A nanobody meets the AbiEi antitoxin C-terminal domain

This site asks a binder to handle two kinds of chemistry side by side. Acidic side chains and exposed backbone need polar partners, while the leucines, valines and prolines next to them need a close nonpolar fit. The target is an AbiEi antitoxin C-terminal domain-containing protein, and the binder is a nanobody. Every structure and change in binding described here is a computer prediction, with no laboratory measurement behind it.

Target sequence: MAPASPAPPATGPSAAPSAGTASGTAATLARLLAPRTDDGELLVTPADVGGPAAFQALVRSGALRRVWGDVAAPVRVPDTPTLRALAVRAVVPRGTVLAGAAAAWVLCGAPAPRTLDLLHPPGRHRPPPHPGRAPRQAQVLRDETVLVAGVLVTSVQRTALDVATRAGTDDALATLRLLREVCGLDVKAAARSLELRHRWPGRPRARDRLALLLAADDVPV

Starting nanobody: QVQLVESGGGLVQPRGSLRLSCAASGFTSSIILTSWYRQAPGKEREMVSTILISNGASNYSDSVKGRFTISRDNAKNTVYLHMNSLKPEDTAVYYCNAKTGYGRPWGQGTQVTVSS

Predicted complex (target, then binder):
Amino acid sequence: MAPASPAPPATGPSAAPSAGTASGTAATLARLLAPRTDDGELLVTPADVGGPAAFQALVRSGALRRVWGDVAAPVRVPDTPTLRALAVRAVVPRGTVLAGAAAAWVLCGAPAPRTLDLLHPPGRHRPPPHPGRAPRQAQVLRDETVLVAGVLVTSVQRTALDVATRAGTDDALATLRLLREVCGLDVKAAARSLELRHRWPGRPRARDRLALLLAADDVPV
Amino acid sequence: QVQLVESGGGLVQPRGSLRLSCAASGFTSSIILTSWYRQAPGKEREMVSTILISNGASNYSDSVKGRFTISRDNAKNTVYLHMNSLKPEDTAVYYCNAKTGYGRPWGQGTQVTVSS
Repeated sequence: MAPASPAPPATGPSAAPSAGTASGTAATLARLLAPRTDDGELLVTPADVGGPAAFQALVRSGALRRVWGDVAAPVRVPDTPTLRALAVRAVVPRGTVLAGAAAAWVLCGAPAPRTLDLLHPPGRHRPPPHPGRAPRQAQVLRDETVLVAGVLVTSVQRTALDVATRAGTDDALATLRLLREVCGLDVKAAARSLELRHRWPGRPRARDRLALLLAADDVPV
Repeated sequence: QVQLVESGGGLVQPRGSLRLSCAASGFTSSIILTSWYRQAPGKEREMVSTILISNGASNYSDSVKGRFTISRDNAKNTVYLHMNSLKPEDTAVYYCNAKTGYGRPWGQGTQVTVSS
């Protein structure tokens, strides 16, 4: 893979100096000199507007759109996975992984949970208490995570397994449909992955919910 | 990047009025809100007022509500603080600050002195 695409802000693919065309050199320089947007700076908190009461009034009036908790954005700022991850970054400690409904919300815009489910690996300290997060111990493989704006989030497939296992039935099906529609979840692959896992508490519940989604997809019209 | 320059400070009598300006230059389209802060000698900097650039929605600290008005002129990339019914306790250096997609620049400050 060419990790410089998308390149870190300060670096691109290594290019040997050359007597290349002026347009090629000028285009490279212009890209390196362009301002970089810090999407976290587009988020607005109570401190930014003079306190909680002012913040609430701006959200109620529609001047701000609430993203999560006490974090909002101006209505013109697009609602993206990057923005959602940035809104919760301060609540997600390093070494933990956003999971379940919180991961689905970040990835595909499912309803935002009040409390963020976090996974921390065995052998690591539990994160300090915080009312916005609910950590639990679970193994999470490297290929079961993605990095969104500095926040580790379970992959689309792992998110589906966690949601199918732990959410209430109506919420699970609605969320799984969004993961399919917005993030391209392969429901058959997720169902197969579930059955290949050595140990998965709640496997029968998850199996049934994935099967219900597959059965609904087979109905014509 | 965005630069901010305040102006309009000065010496004023109690119950007088003054208009401060915060002129922005650079990537001004990236500004999402602009705030006025003030810092009196020996005190911590405090927020005075904030305005959202896109729609003009604004807020004021309790100490200035009803006396100060924040406004914007997007064509001039300028935010104003209209200060009325000034009191000696309003004496401070007033700073503007912008929240942008590229950082949070501050102006240099402008001194407002309300004689007692």

Numbering runs sequentially along each chain, without an antibody numbering scheme. Mutations are always in the binder, and each is compared with the working design, the best one so far.

Q: The binder's CDR2 loop rests Leu52 against the target's Ala63 and Leu64. Does leucine 52 to tyrosine strengthen predicted binding?

A: No, predicted binding weakens sharply, and leucine stays. The model finds no reliable placement for this design. A rigid ring with a polar tip may fit poorly on this nonpolar patch.

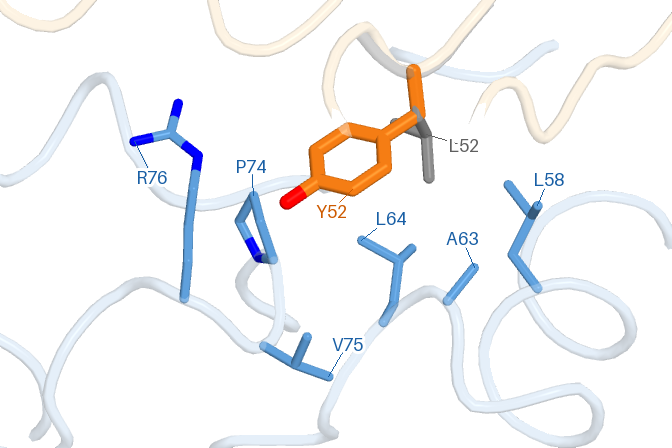
Leucine 52 to tyrosine is overlaid near target Leu58, Ala63, Leu64 and Pro74 to Arg76, with the old side chain gray, the new one orange and target residues blue, as in all the close-ups. Only one of the repeated predictions is pictured each time, with dashes for its possible hydrogen bonds; the text follows the consensus of the predictions, so the two can differ.

Q: Gly101 in CDR3 makes a backbone-to-backbone hydrogen bond with the target's Asp38. Would you keep glycine 101 to arginine or drop it?

A: Keep it; predicted binding improves, making this the working design. Arg101 preserves the bond and adds packing against target Leu42, a plausible source of the gain. Elsewhere, binder Met47 reaches target Gly50, while binder Lys99 leaves target Val44.

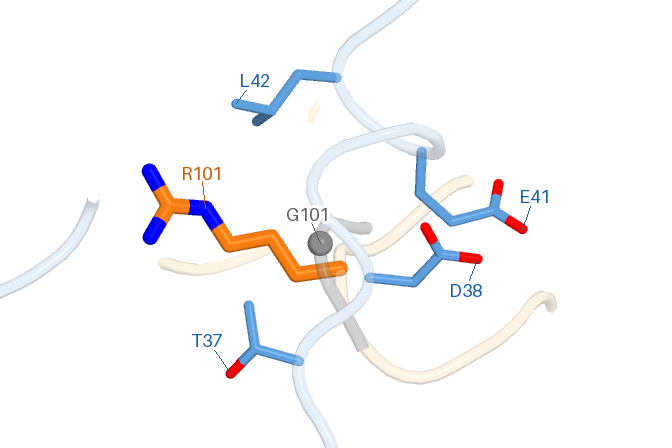
Glycine 101 to arginine is shown with target Thr37, Asp38, Glu41 and Leu42.

Q: Next door, Tyr102 lies against the target's Arg36 and Thr37. Can tyrosine 102 to histidine be expected to benefit binding?

A: No, it is predicted to be detrimental, so tyrosine remains. Histidine touches only Arg36, the binder shifts, and its Arg101 loses the backbone bond to target Asp38. The larger ring may help hold CDR3 in position.

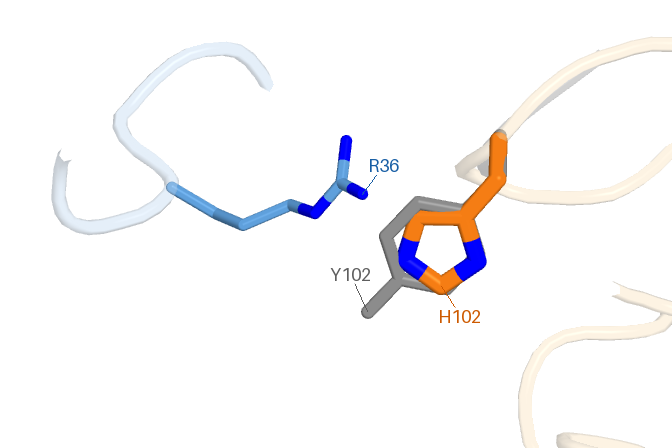
Tyrosine 102 to histidine is overlaid beside target Arg36.

Q: Ile32 in CDR1 contacts the target's Leu42 and Pro74. Is isoleucine 32 to valine likely to strengthen binding?

A: Yes, the predicted gain is large, and valine joins the working design. It keeps the same partners with one carbon fewer. Binder Arg101 gains a salt bridge to target Asp39, while binder Tyr102 lets go of target Arg36. The smaller side chain perhaps lets the neighboring loop settle more favorably.

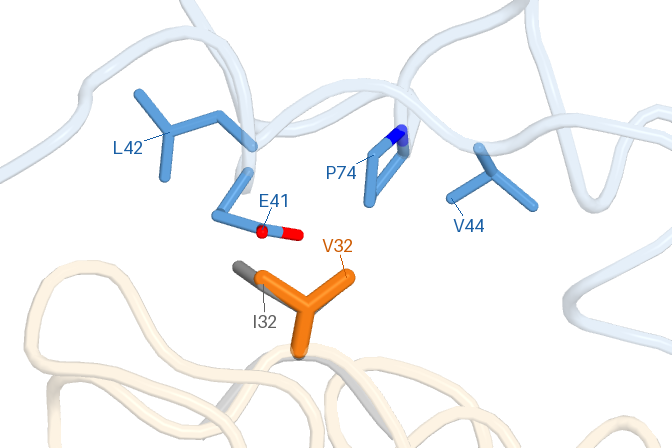
Isoleucine 32 to valine is overlaid among target Glu41, Leu42, Val44 and Pro74.

Q: Arg101 now engages the target's Asp38 backbone, Asp39 and Leu42. Is arginine 101 to histidine likely to harm binding?

A: Yes, the model predicts severe harm, and arginine stays. No dependable complex emerges. Histidine is shorter and mostly uncharged, so it probably cannot replace the salt bridge. Since glycine also allows a complex, the ring itself may be awkward here.

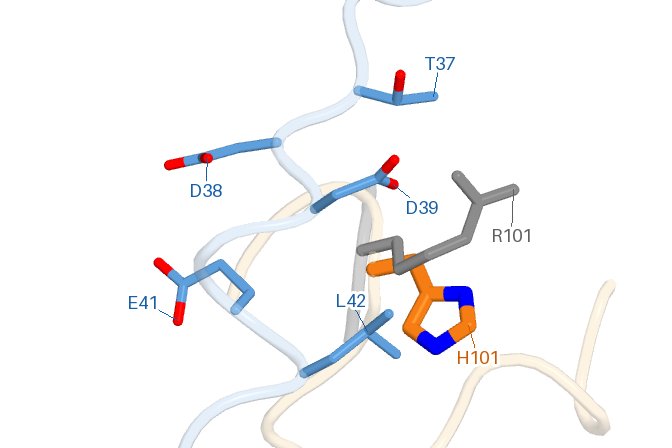
Arginine 101 to histidine is overlaid near target Thr37, Asp38, Asp39, Glu41 and Leu42.

Q: Leu52 still sits on the target's Ala63 and Leu64. Does leucine 52 to tryptophan bring stronger predicted binding?

A: No, predicted binding falls steeply, and leucine is retained. As with tyrosine, the binder's placement is uncertain. Both results suggest that this spot has too little room for a large aromatic ring.

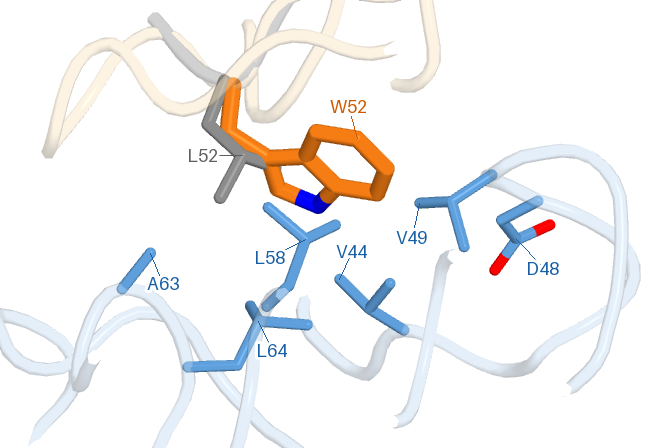
Leucine 52 to tryptophan is overlaid near target Val44, Asp48, Val49, Leu58, Ala63 and Leu64.

Q: Ala57 in CDR2 only grazes the target's Leu58 and Ala63. Would you keep or drop alanine 57 to serine?

A: Drop it; predicted binding suffers badly, and the model cannot settle on a complex. A hydroxyl may be unwelcome beside these nonpolar residues, though such light contacts hardly explain so large a loss.

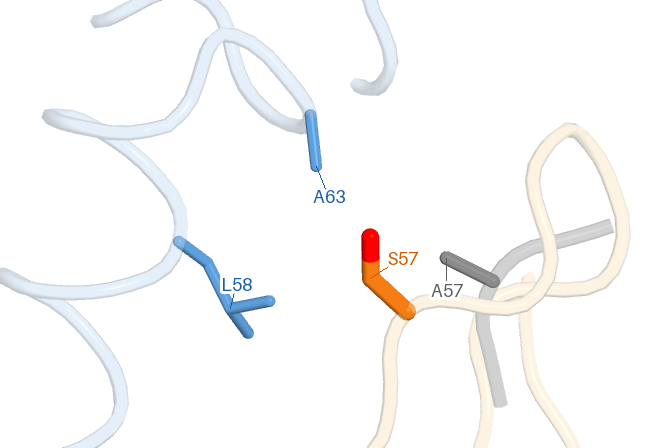
Alanine 57 to serine is shown with target Leu58 and Ala63.

Q: Ser54, also in CDR2, touches the target's Arg76. Can serine 54 to glutamate be regarded as helpful to predicted binding?

A: Yes, it is beneficial in the model and enters the working design. Glu54 lies along target Pro74, Val75 and Arg76 and hydrogen bonds to the backbone of the latter two. No salt bridge to Arg76 appears, so the gain seems to come from reach and backbone bonding.

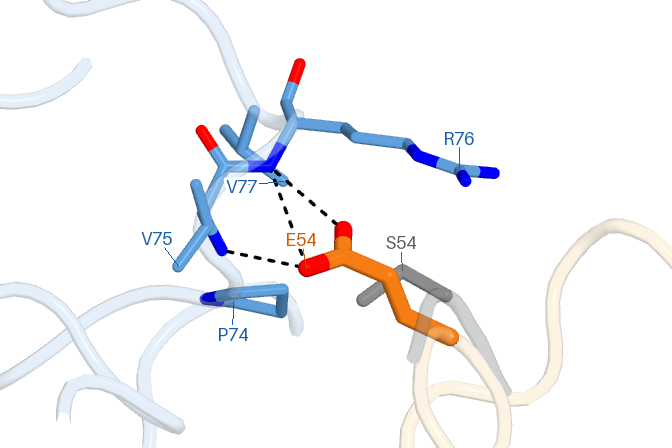
Serine 54 to glutamate is shown with target Pro74, Val75, Arg76 and Val77.

Q: Ser35, at the end of CDR1, brushes the target's Asp48. Is serine 35 to threonine likely to strengthen binding?

A: No, it is predicted to be about neutral, and serine stays. Threonine makes the same faint contact, so its extra methyl group apparently finds little to do.

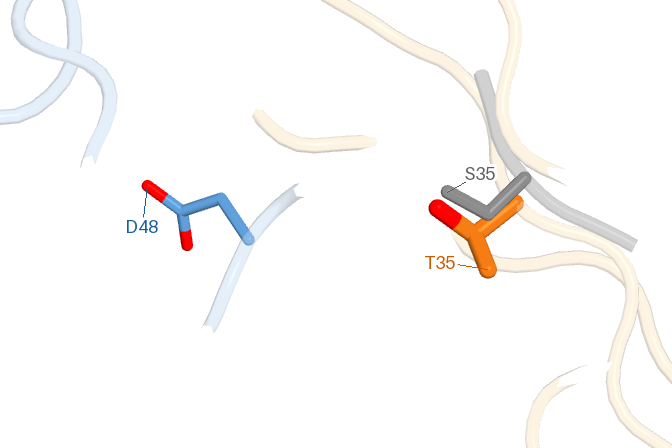
Serine 35 to threonine is shown with target Asp48.

Q: Gly103 in CDR3 has no lasting contact with the target. Is glycine 103 to tyrosine likely to be harmful?

A: Yes, predicted binding is much weaker, so glycine remains. Tyrosine finds no consistent partner either, and the binder moves. Its Arg101 loses the bond to target Asp38, and its Tyr102 leaves target Thr37. Glycine may permit a loop shape that those neighbors need.

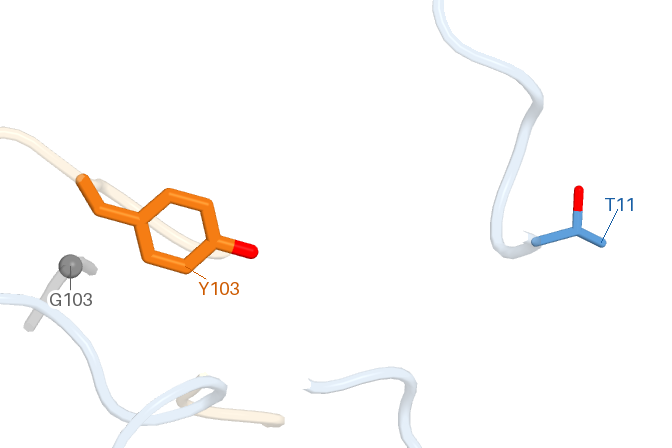
Glycine 103 to tyrosine is shown with target Thr11.

Q: Asn55 in CDR2 hydrogen bonds to the backbone of the target's Ala63. Does asparagine 55 to tyrosine give stronger predicted binding?

A: No, predicted binding weakens greatly, and asparagine stays. Tyrosine trades that bond for packing on target Ala63 and Val75, and the binder shifts. Its Leu52 slides from target Ala63 to Leu58, and its Glu54 gains a salt bridge to target Arg76 but loses Pro74 and the Val75 backbone bond. The new contacts seem a poor exchange for the old ones.

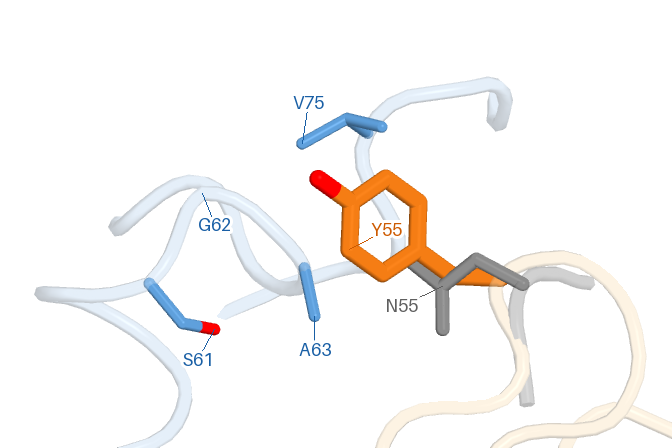
Asparagine 55 to tyrosine is shown with target Ser61, Gly62, Ala63 and Val75.

Q: Lys99 in CDR3 forms salt bridges with the target's Glu41 and Asp48 and hydrogen bonds to its Leu43 backbone. Would you keep or drop lysine 99 to tyrosine?

A: Drop it; the predicted loss is large. The nanobody adopts a different orientation, with Tyr99 against target Val49, Leu58 and Leu64. The buried-looking fit of a ring on nonpolar residues does not compensate, which suggests that lysine's positive charge anchors the original arrangement.

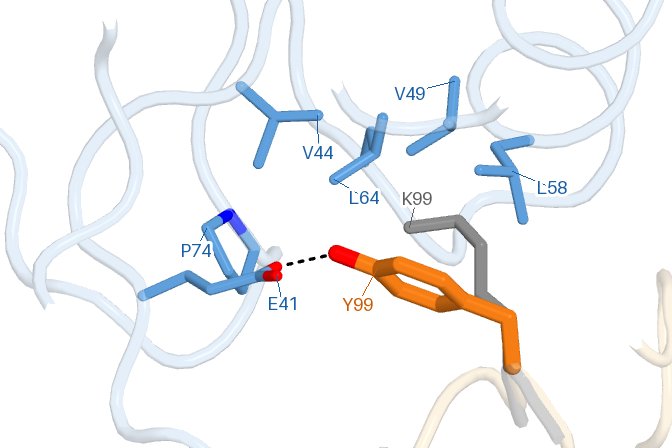
Lysine 99 to tyrosine is overlaid near target Glu41, Val44, Val49, Leu58, Leu64 and Pro74.

Q: Leu33 in CDR1 leans on the target's Val44. Can leucine 33 to phenylalanine be expected to help binding?

A: No, it is strongly detrimental in the prediction, and leucine is kept. The model offers no trustworthy arrangement of the pair. Both side chains are nonpolar, so size or shape is the likely problem.

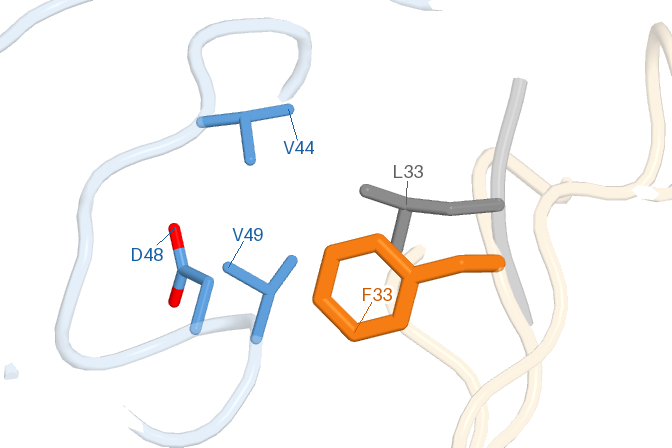
Leucine 33 to phenylalanine is shown with target Val44, Asp48 and Val49.

Q: The binder's Ser58 in CDR2 skims the target's Leu58. Is serine 58 to proline likely to strengthen binding?

A: No, predicted binding is about the same, so serine stays. Proline makes an equally slight contact, and the backbone appears to tolerate it. Binder Glu54 picks up a salt bridge to target Arg76 without evident benefit.

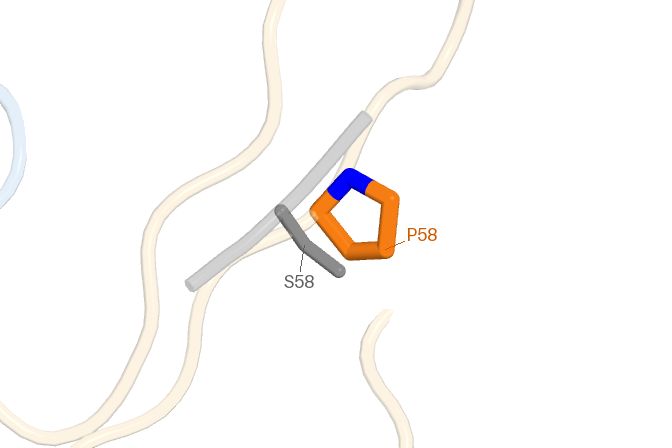
Serine 58 to proline is shown with no target residue near enough to draw.

Q: Val32 nestles against the target's Leu42 and Pro74. Is valine 32 to histidine likely to harm binding?

A: Yes, it is predicted to be harmful, and valine remains. Histidine keeps both partners and adds a hydrogen bond to the target's Glu41 backbone. Binder Glu54 also forms a salt bridge with target Arg76, and binder Arg104 packs against Glu41. The added contacts do not explain the loss, but valine's advantage over both isoleucine and histidine suggests that a compact nonpolar side chain fits best.

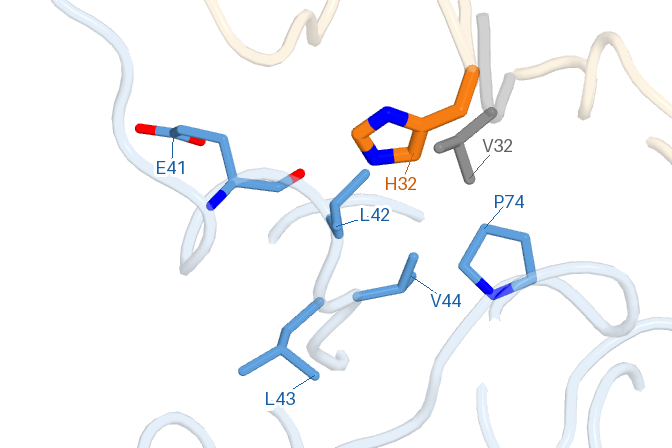
Valine 32 to histidine is shown with target Glu41, Leu42, Leu43, Val44 and Pro74.

Q: Ala57 still has only a light touch on the target's Leu58 and Ala63. Does alanine 57 to valine bring stronger predicted binding?

A: No, predicted binding drops sharply, and alanine stays. Valine presses on Ala63, the binder shifts, and its Tyr102 loses target Thr37. With polar serine and nonpolar valine both faring badly, there may be room for little beyond a methyl group.

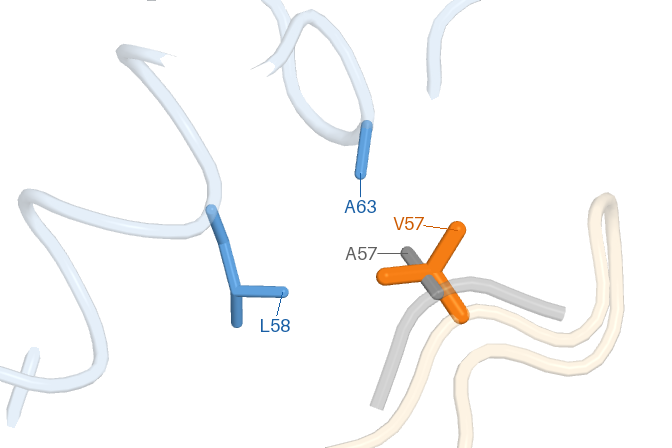
Alanine 57 to valine is shown with target Leu58 and Ala63.

The best design overall carries glycine 101 to arginine, isoleucine 32 to valine and serine 54 to glutamate. Its interface is modelled with confidence, and its predicted binding is far better than the starting nanobody's.

Final nanobody: QVQLVESGGGLVQPRGSLRLSCAASGFTSSIVLTSWYRQAPGKEREMVSTILIENGASNYSDSVKGRFTISRDNAKNTVYLHMNSLKPEDTAVYYCNAKTRYGRPWGQGTQVTVSS

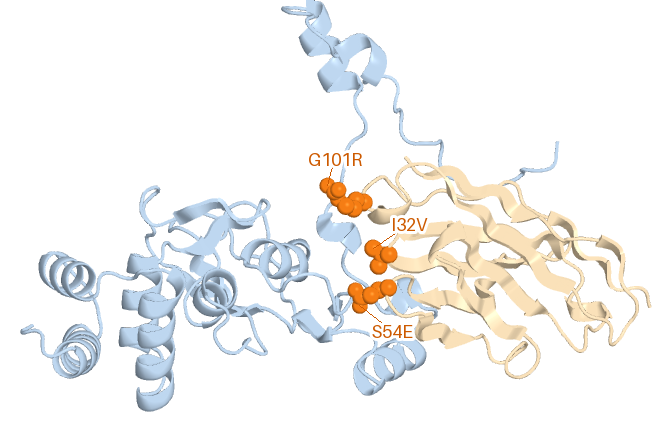
The whole final complex shows the target in pale blue and the binder in pale orange, with side chains that differ from the start as orange spheres.

The predictions favor a binder that meets the target's acidic stretch with long, positive side chains. Binder Lys99 and Arg104 pair with target Glu41 and Asp48, while binder Arg101 pairs with Asp39 and holds the Asp38 backbone. Tyr102 and a flexible Gly103 appear to support that loop.

On the nonpolar surface, the predictions favor modest aliphatic side chains: binder Val32 on target Leu42 and Pro74, Leu33 on Val44, Leu52 on Ala63 and Leu64, and a small Ala57 nearby. Exposed target backbone suits polar partners, with binder Glu54 at Val75 and Arg76, Asn55 at Ala63, and Asn59 at Val49. Asn59 and Arg104 are untested, as are the framework contacts of binder Met47 with target Val49 and Gly50 and of binder Arg45 and Trp106 with target Pro6.

Binder positions 35 and 58 accept the substitutions tried without predicted gain. The predictions argue against introducing aromatic rings at binder positions 32, 33, 52, 55, 99, 101 and 103, shrinking Tyr102 to histidine, or enlarging Ala57. At this site they favor a close fit and well-placed charges and backbone bonds over added bulk.